Binding a Fibronectin Type III Domain with a Nanobody

A surface built largely of β-strands poses a chemical problem. Its nonpolar side chains invite close packing, but they lie among charged groups and backbone amides that give up water at a cost unless they find new partners. The target here, a fibronectin type III domain-containing protein from Chitinophagaceae, offers such a mixture on its strands and neighboring loops. All structures and outcomes below are computed, with the effect of each swap inferred from a predicted complex rather than measured.

Target sequence: MKALILLTGIALFTSGFISNEFDRSSTAVEKKAKPSNQHFNYFRAHRMANDASLNWSVGNPMDAASFMILFSYDSQYWYEVETIPATGASVYKYRDVTCQPGTTHYKIVAIQKDLSTVESTVEVVKIVKRG

Starting nanobody: QVQLQESGGGLVQPGGSLRLSCAASGRYFNDFFMSWFRQAPGKEREFVAVAIGKSGIPFYADSVQGRFTVSRDDAKNTVYLQMNSLKPEDTAVYYCAIGRTIKDTEGFDYWGQGTQVTVSA

The predicted pose of the binder on its target:
Amino acid sequence: MKALILLTGIALFTSGFISNEFDRSSTAVEKKAKPSNQHFNYFRAHRMANDASLNWSVGNPMDAASFMILFSYDSQYWYEVETIPATGASVYKYRDVTCQPGTTHYKIVAIQKDLSTVESTVEVVKIVKRG
Amino acid sequence: QVQLQESGGGLVQPGGSLRLSCAASGRYFNDFFMSWFRQAPGKEREFVAVAIGKSGIPFYADSVQGRFTVSRDDAKNTVYLQMNSLKPEDTAVYYCAIGRTIKDTEGFDYWGQGTQVTVSA
Repeated sequence: MKALILLTGIALFTSGFISNEFDRSSTAVEKKAKPSNQHFNYFRAHRMANDASLNWSVGNPMDAASFMILFSYDSQYWYEVETIPATGASVYKYRDVTCQPGTTHYKIVAIQKDLSTVESTVEVVKIVKRG
Repeated sequence: QVQLQESGGGLVQPGGSLRLSCAASGRYFNDFFMSWFRQAPGKEREFVAVAIGKSGIPFYADSVQGRFTVSRDDAKNTVYLQMNSLKPEDTAVYYCAIGRTIKDTEGFDYWGQGTQVTVSA
């Protein structure tokens, strides 16, 4: 009754692209646990109208799993803007549309596939609301 | 001061299920990750799972992948660990912790008291 897809004959659809979501499980085995040497080539933040535009680059893009985008008003208490998945790209852009007028500090935490973490430098953006 | 309370442990037969909860209260600096760890008798504490960020992006240790599900209720500052298909080797005290890293125990500043999970015929 249930016709679950038995399409091993998806040779035409062996567009294999959908296998991307399984990469984490394939790296689960007793692989060499060499610490990631991930680093940020840069992290920049600048004002874009009433928003903050964030740009960064990492040196080992295939090691990254996700990036946690954080903001602060004092570089002591940090709050999450968003956590986005890594795409395998070396360069990322993010527009924070939630920032308030005033001075906002930003940093990025790169979360690696081996679950180690690397932090960017802190960047500061001033948003001046035109009245 | 941060406090962590785990709950939901108990005794279960192989193949059974348990759901753990960990509620956090208080404020903490630069500690972004709330992770599950476990420690079996005579063994070192090992990473189990984490739900990262507000959206709860999950990561698992290999030994539990496919059997455990981690989730997060950000409004309650609570993480959950649904443990299915339990095996005797899952017997351990389960801890939640808040820290600067995801799985390196040295990066965790706050630990709960733990909840015992026993999988036994």

Residues are numbered sequentially along each chain, not by an antibody convention. At the outset, the binder's CDR1 meets target Met68, Leu70, Tyr77 and Trp78, its CDR2 reaches Glu80 and Thr83, and all three CDRs touch the patch formed by target Ile111, Leu115 and Thr117. Each round alters the parent sequence, meaning the best design so far, and is compared with it.

Round 1. The pair F29G/R100K is predicted to improve binding. In CDR1, Phe29 rested against target Tyr77. Gly29 instead forms a backbone-to-backbone hydrogen bond with target Trp78, which binder Asn30 now also contacts. In CDR3, Lys100 only grazes target Thr117, as arginine did. Glycine may let the loop approach the target's main chain, although the two swaps cannot be credited separately. Both enter the parent sequence.

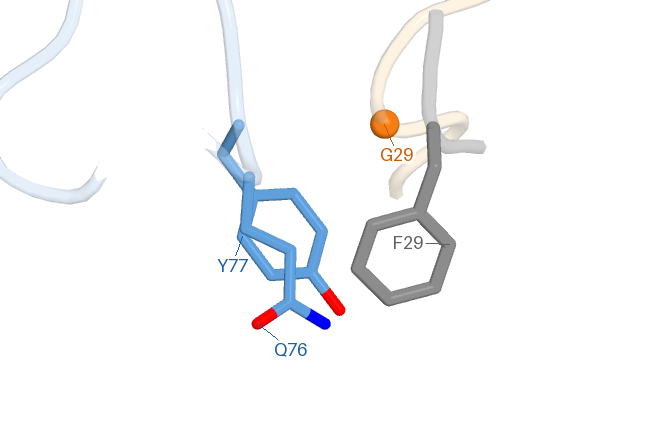
F29G beside target Gln76 and Tyr77, with the old side chain in gray, the new one in orange and target residues in blue. Throughout, dashed lines are the polar contacts of just the one model drawn; the text counts only contacts that most of the models share.

Round 2. K54N/I102W is predicted to impair binding severely. Lys54 in CDR2 packed and hydrogen-bonded with target Glu80, while Ile102 in CDR3 lay against target Leu115 and Thr117. The variant cannot be placed reliably on the target, so its contacts are unknown. Tryptophan may be too bulky for the patch, but the asparagine could also be responsible. Neither swap is kept.

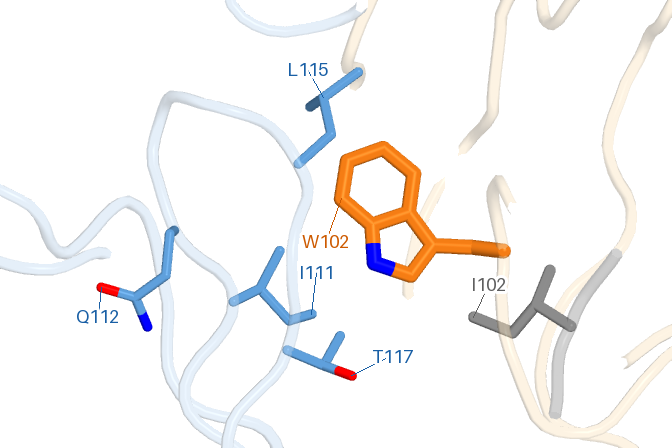
I102W with target Ile111, Gln112, Leu115 and Thr117.

Round 3. With S55Y/I102V, predicted binding weakens. In CDR2, Ser55 scarcely reached target Thr83, whereas Tyr55 packs and hydrogen-bonds with target Glu82. Binder Lys54 gains a salt bridge to Glu82 and trades its bond to the Glu80 backbone for one to Val81. Meanwhile the shorter Val102 keeps target Leu115 but loses Thr117, and binder Phe33 leaves target Met68. The new polar contacts may not repay the lost packing, and the parent sequence stands.

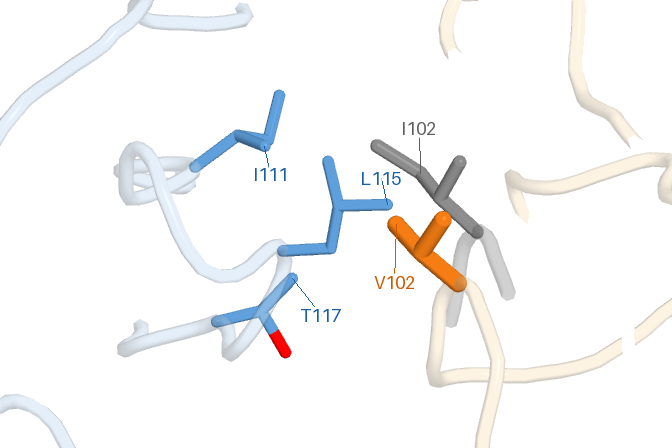
I102V with target Ile111, Leu115 and Thr117.

Round 4. T101I leaves predicted binding essentially unchanged. Neither threonine nor isoleucine at this CDR3 position has a lasting target contact, so the added hydrocarbon has no evident partner. The pose does shift: the backbone bond to target Trp78 passes from binder Gly29 to Asn30, and binder Tyr28 gains a backbone bond to target Tyr77. The rearrangement brings no net benefit, and Thr101 stays.

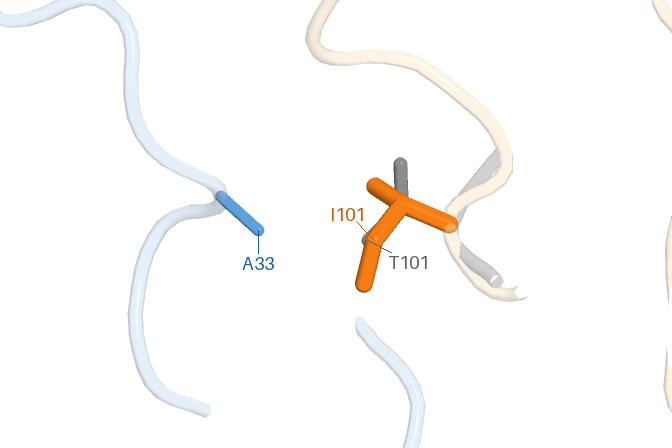
T101I near target Ala33, with the earlier binder superposed on the new pose.

Round 5. The CDR1 swaps G29K/F32D are predicted to impair binding. Lys29 loses glycine's backbone bond to target Trp78 and only brushes Gln76. Binder Phe32 covered target Met68, Leu70, Trp78 and Val109, a nonpolar cluster poorly suited to a carboxylate, and Asp32 makes no lasting contact. Binder Asp31 gains a salt bridge to target Lys107 but also approaches the like-charged Glu119. Either swap could account for the decline, and both are discarded.

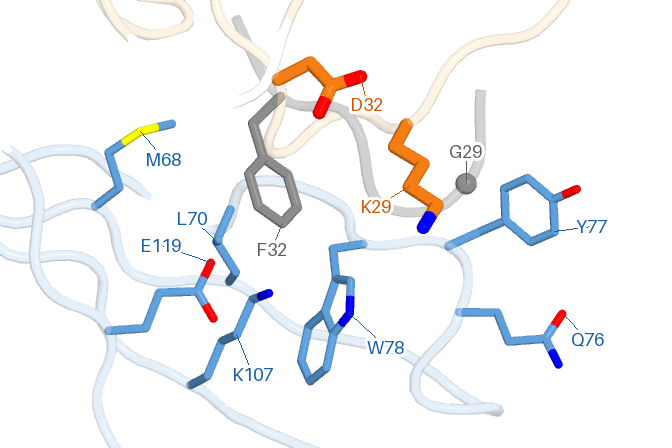
G29K/F32D with target Met68, Leu70, Gln76, Tyr77, Trp78, Lys107 and Glu119.

Round 6. F32L makes no appreciable difference to predicted binding. Leucine fails to maintain the ring's contacts with target Met68, Leu70, Trp78 and Val109, yet the design fares about as well. That packing therefore seems dispensable, and its loss alone is unlikely to explain round 5. The parent sequence retains Phe32.

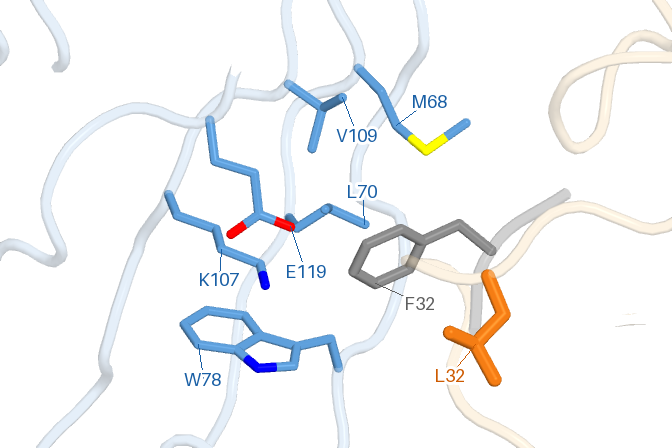
F32L with target Met68, Leu70, Trp78, Lys107, Val109 and Glu119.

Round 7. Y28I, in CDR1, is predicted to improve binding. Tyr28 had no consistent partner, but the backbone of Ile28 hydrogen-bonds to target Tyr77. Binder Asn30 gives up its bond to target Lys107, takes over the Trp78 backbone pairing from Gly29, packs against Tyr79 and bonds to the Glu80 backbone. A β-branched residue may favor the extended shape that such pairing needs. A similar rearrangement brought no gain in round 4, however, so this explanation is tentative. Ile28 joins the parent sequence.

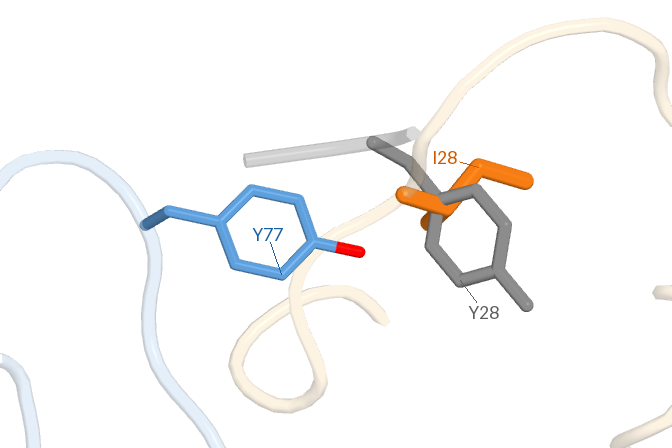
Y28I beside target Tyr77.

Round 8. After T105V, predicted binding is about the same. The swap replaces a hydroxyl with a methyl group at a CDR3 position that has no stable target contact in either form. Neighboring Asp104 now touches target Ala33 and bonds to the backbone of target Lys34, apparently to little effect. The swap is set aside.

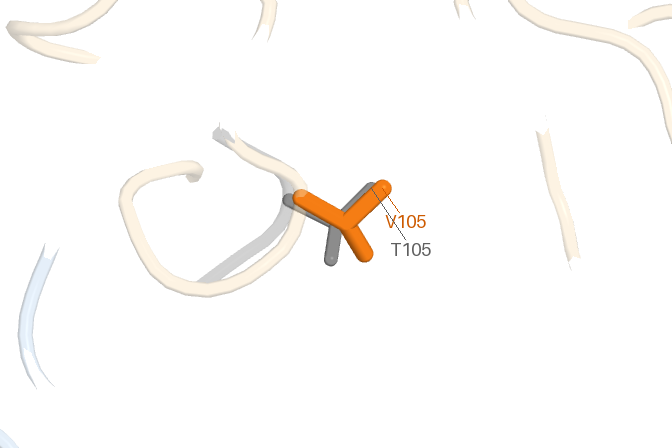
T105V, with the earlier binder superposed on the new pose and no target residue near enough to draw.

Round 9. K103R is predicted to be neutral. Both CDR3 side chains lie against target Leu115. Each has a hydrocarbon stem ending in a positive charge, and a leucine partner probably cares little which group carries that charge. Lys103 remains.

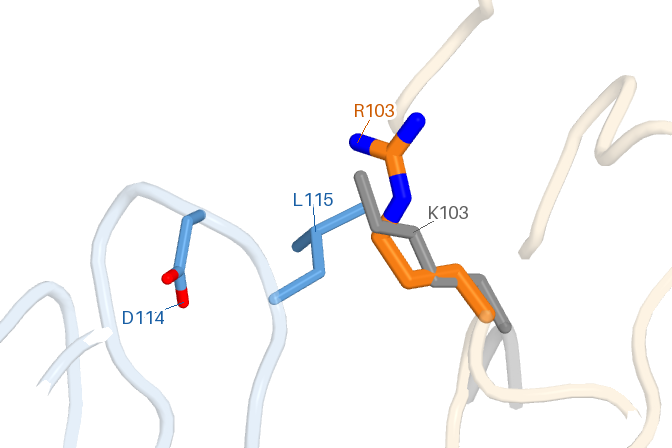
K103R beside target Asp114 and Leu115.

Round 10. G29E is predicted to impair binding. Gly29 by now only skims target Tyr77 and Trp78. Glutamate packs against Tyr77, and binder Phe33 and Ile52 reach target Met68, but binder Arg27 loses its hydrogen bond to target Tyr79. Glycine's value may lie in the backbone shapes it allows, which extra packing does not replace. The parent sequence keeps it.

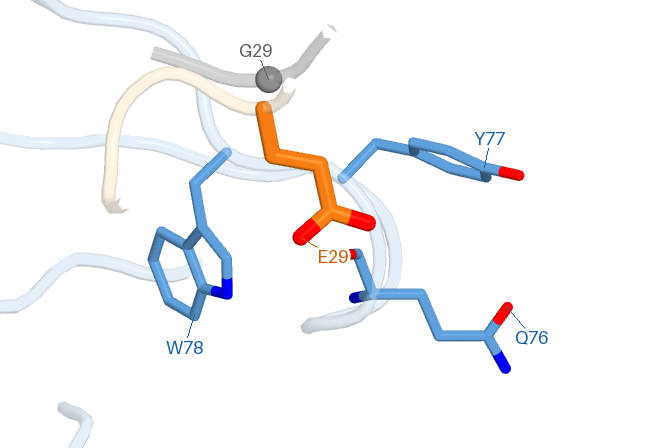
G29E with target Gln76, Tyr77 and Trp78.

Round 11. Predicted binding declines with I52Q, in CDR2. Ile52 packed against target Ile111, a natural match of two aliphatic groups. The polar glutamine abandons that contact and just reaches target Glu80 in a shifted pose. Binder Ser55 gains hydrogen bonds to Glu80, while Arg27 loses its bond to target Tyr79. The nonpolar contact appears to be worth more than the new bonds, and the swap is dropped.

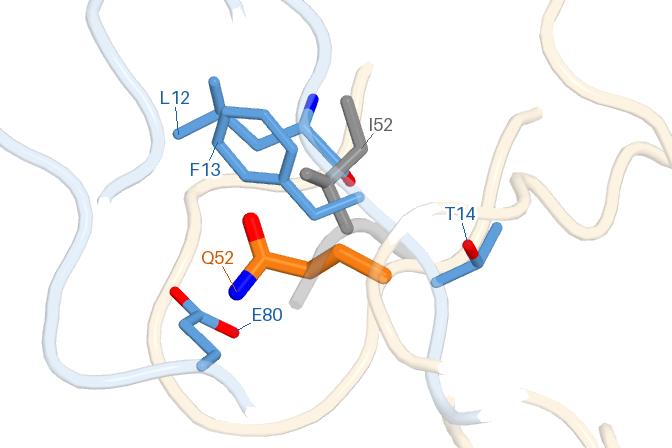
I52Q with target Leu12, Phe13, Thr14 and Glu80, the earlier binder superposed on the new pose.

Round 12. I52R is predicted to impair binding greatly. Arginine makes only glancing contact with target Ser66 and Ile111, and new bonds from binder Ser55 to target Glu80 and Thr83 do not rescue it. As with glutamine, a polar group displaces nonpolar packing, and a bulky charge beside Ile111 plausibly adds to the cost. Ile52 stays.

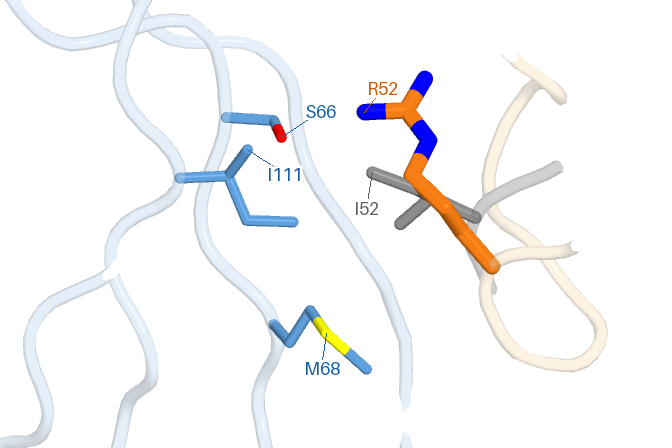
I52R with target Ser66, Met68 and Ile111.

Round 13. For F33V, in CDR1, the prediction is a large loss of binding. The ring of binder Phe33 lay on target Ile111 and Thr117, and valine holds neither, although binder Ile52 picks up target Met68. Since valine is also nonpolar, size and reach seem to be what it lacks. Compare round 6, where removing the adjacent ring had little effect. Phe33 is retained.

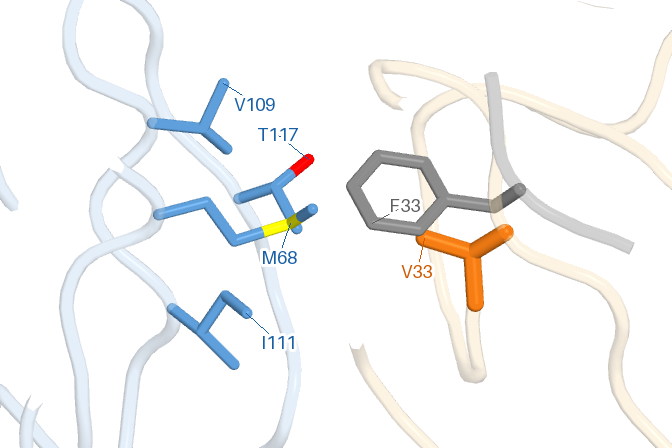
F33V with target Met68, Val109, Ile111 and Thr117.

Round 14. The CDR2 pair K54L/F59Y has little effect on predicted binding. Leu54 loses lysine's side-chain bond to the backbone of target Glu80, but still packs on that residue and bonds to it through its own backbone. Tyr59 meets target Leu115 as phenylalanine did. Unless the swaps offset each other, neither the charge at 54 nor the hydroxyl at 59 matters much. The parent sequence is unchanged.

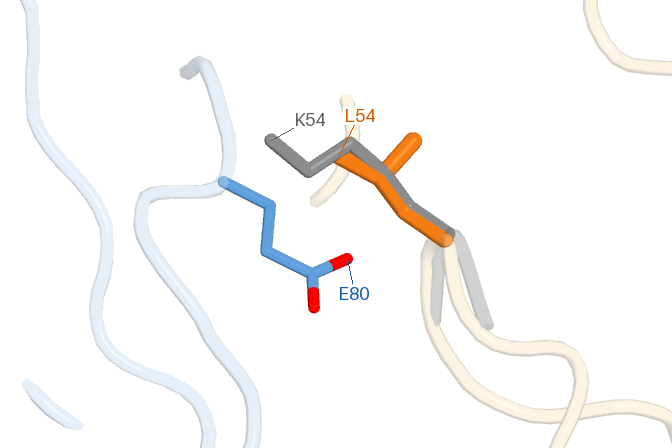
K54L beside target Glu80, with the earlier binder superposed on the new pose.

Round 15. G29D is predicted to impair binding. Aspartate packs on target Tyr77, which glycine hardly touched, and the pose shifts, bringing binder Asp104 against target Ala33. Every side chain tried here, whether aromatic, basic or acidic, has belonged to a design that fares worse than its glycine counterpart. This suggests a need for room or flexibility, and Gly29 stays.

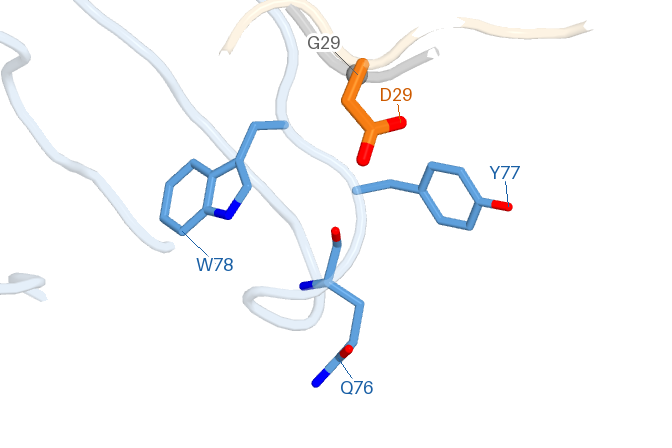
G29D with target Gln76, Tyr77 and Trp78.

Round 16. N30D, in CDR1, is predicted to improve binding. Aspartate preserves asparagine's backbone pairing with target Trp78, its packing on Tyr79 and Glu80, and its hydrogen bond to the Glu80 backbone. It also puts a negative charge near Glu80, and binder Arg27 loses its bond to target Tyr79. A carboxylate may accept a backbone hydrogen bond more strongly than an amide does, but the contacts alone do not explain the gain. Asp30 enters the parent sequence.

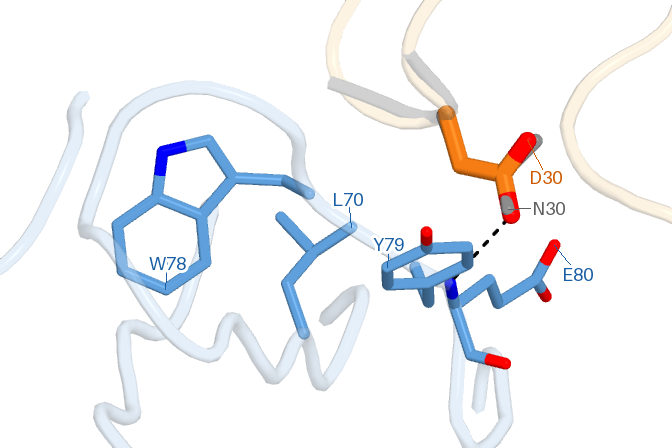
N30D with target Leu70, Trp78, Tyr79 and Glu80.

Round 17. D30I is predicted to impair binding. Isoleucine keeps the backbone pairing with target Trp78 and the packing on Tyr79 and Glu80, adds Leu70, and removes the like-charge approach. Its side chain cannot bond to the Glu80 backbone, however, as both asparagine and aspartate did. Binder Asp31 also leaves target Leu70, and Phe59 leaves target Ala65. The polar bond seems more valuable than the added hydrocarbon, so Asp30 remains.

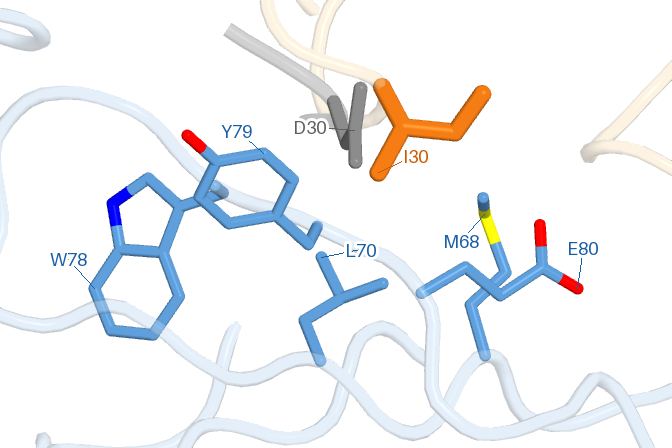
D30I with target Met68, Leu70, Trp78, Tyr79 and Glu80.

Round 18. E106Y neither helps nor harms predicted binding appreciably. Glu106 in CDR3 only grazed target Lys32, and tyrosine finds no lasting partner. The opposite charges were probably too loosely associated to contribute much. The swap is not adopted.

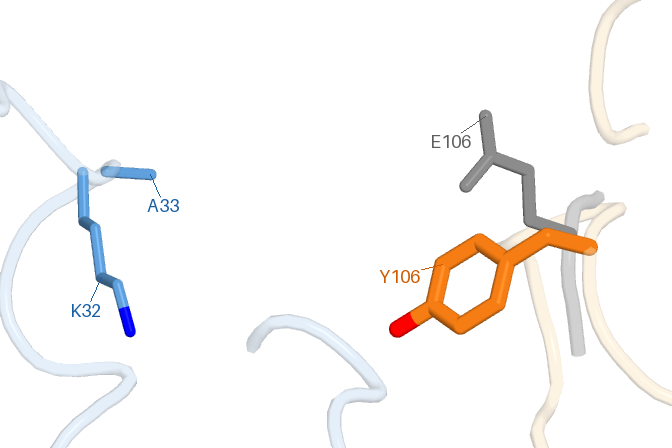
E106Y near target Lys32 and Ala33.

The best design is that of round 16, which carries Y28I/F29G/N30D/R100K. It is predicted to bind far better than the starting nanobody, and its interface is modelled with confidence.

Final sequence: QVQLQESGGGLVQPGGSLRLSCAASGRIGDDFFMSWFRQAPGKEREFVAVAIGKSGIPFYADSVQGRFTVSRDDAKNTVYLQMNSLKPEDTAVYYCAIGKTIKDTEGFDYWGQGTQVTVSA

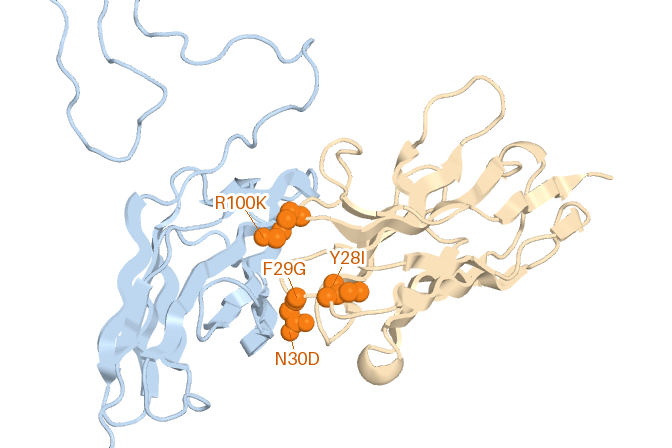
The final complex, with the target in pale blue, the binder in pale orange and side chains that differ from the start as orange spheres.

The predictions favor a binder that combines nonpolar packing with backbone recognition. Against target Ile111 and Thr117, they favor a large aromatic side chain at binder position 33, supported by an aliphatic one at 52. Isoleucine at 102 spans Ile111, Leu115 and Thr117, although its replacements were tested only alongside other swaps. Binder Phe47, Phe59 and Lys103 complete the cover of target Leu115.

Along target Tyr77 to Glu80, the preferred CDR1 has isoleucine at 28, glycine at 29 and a small hydrogen-bonding residue at 30, with aspartate the best of those tried. The final model also contains salt bridges from binder Asp31 to target Lys107 and from binder Lys100 to target Glu119, but each binder residue lies near a like charge too, and neither bridge was tested alone.

The swaps tried at binder positions 101, 103, 105 and 106 offer no predicted gain, and leucine is tolerated at 32. The predictions argue against a smaller side chain at 33, a polar or charged one at 52, a charged one at 29, and a purely nonpolar one at 30.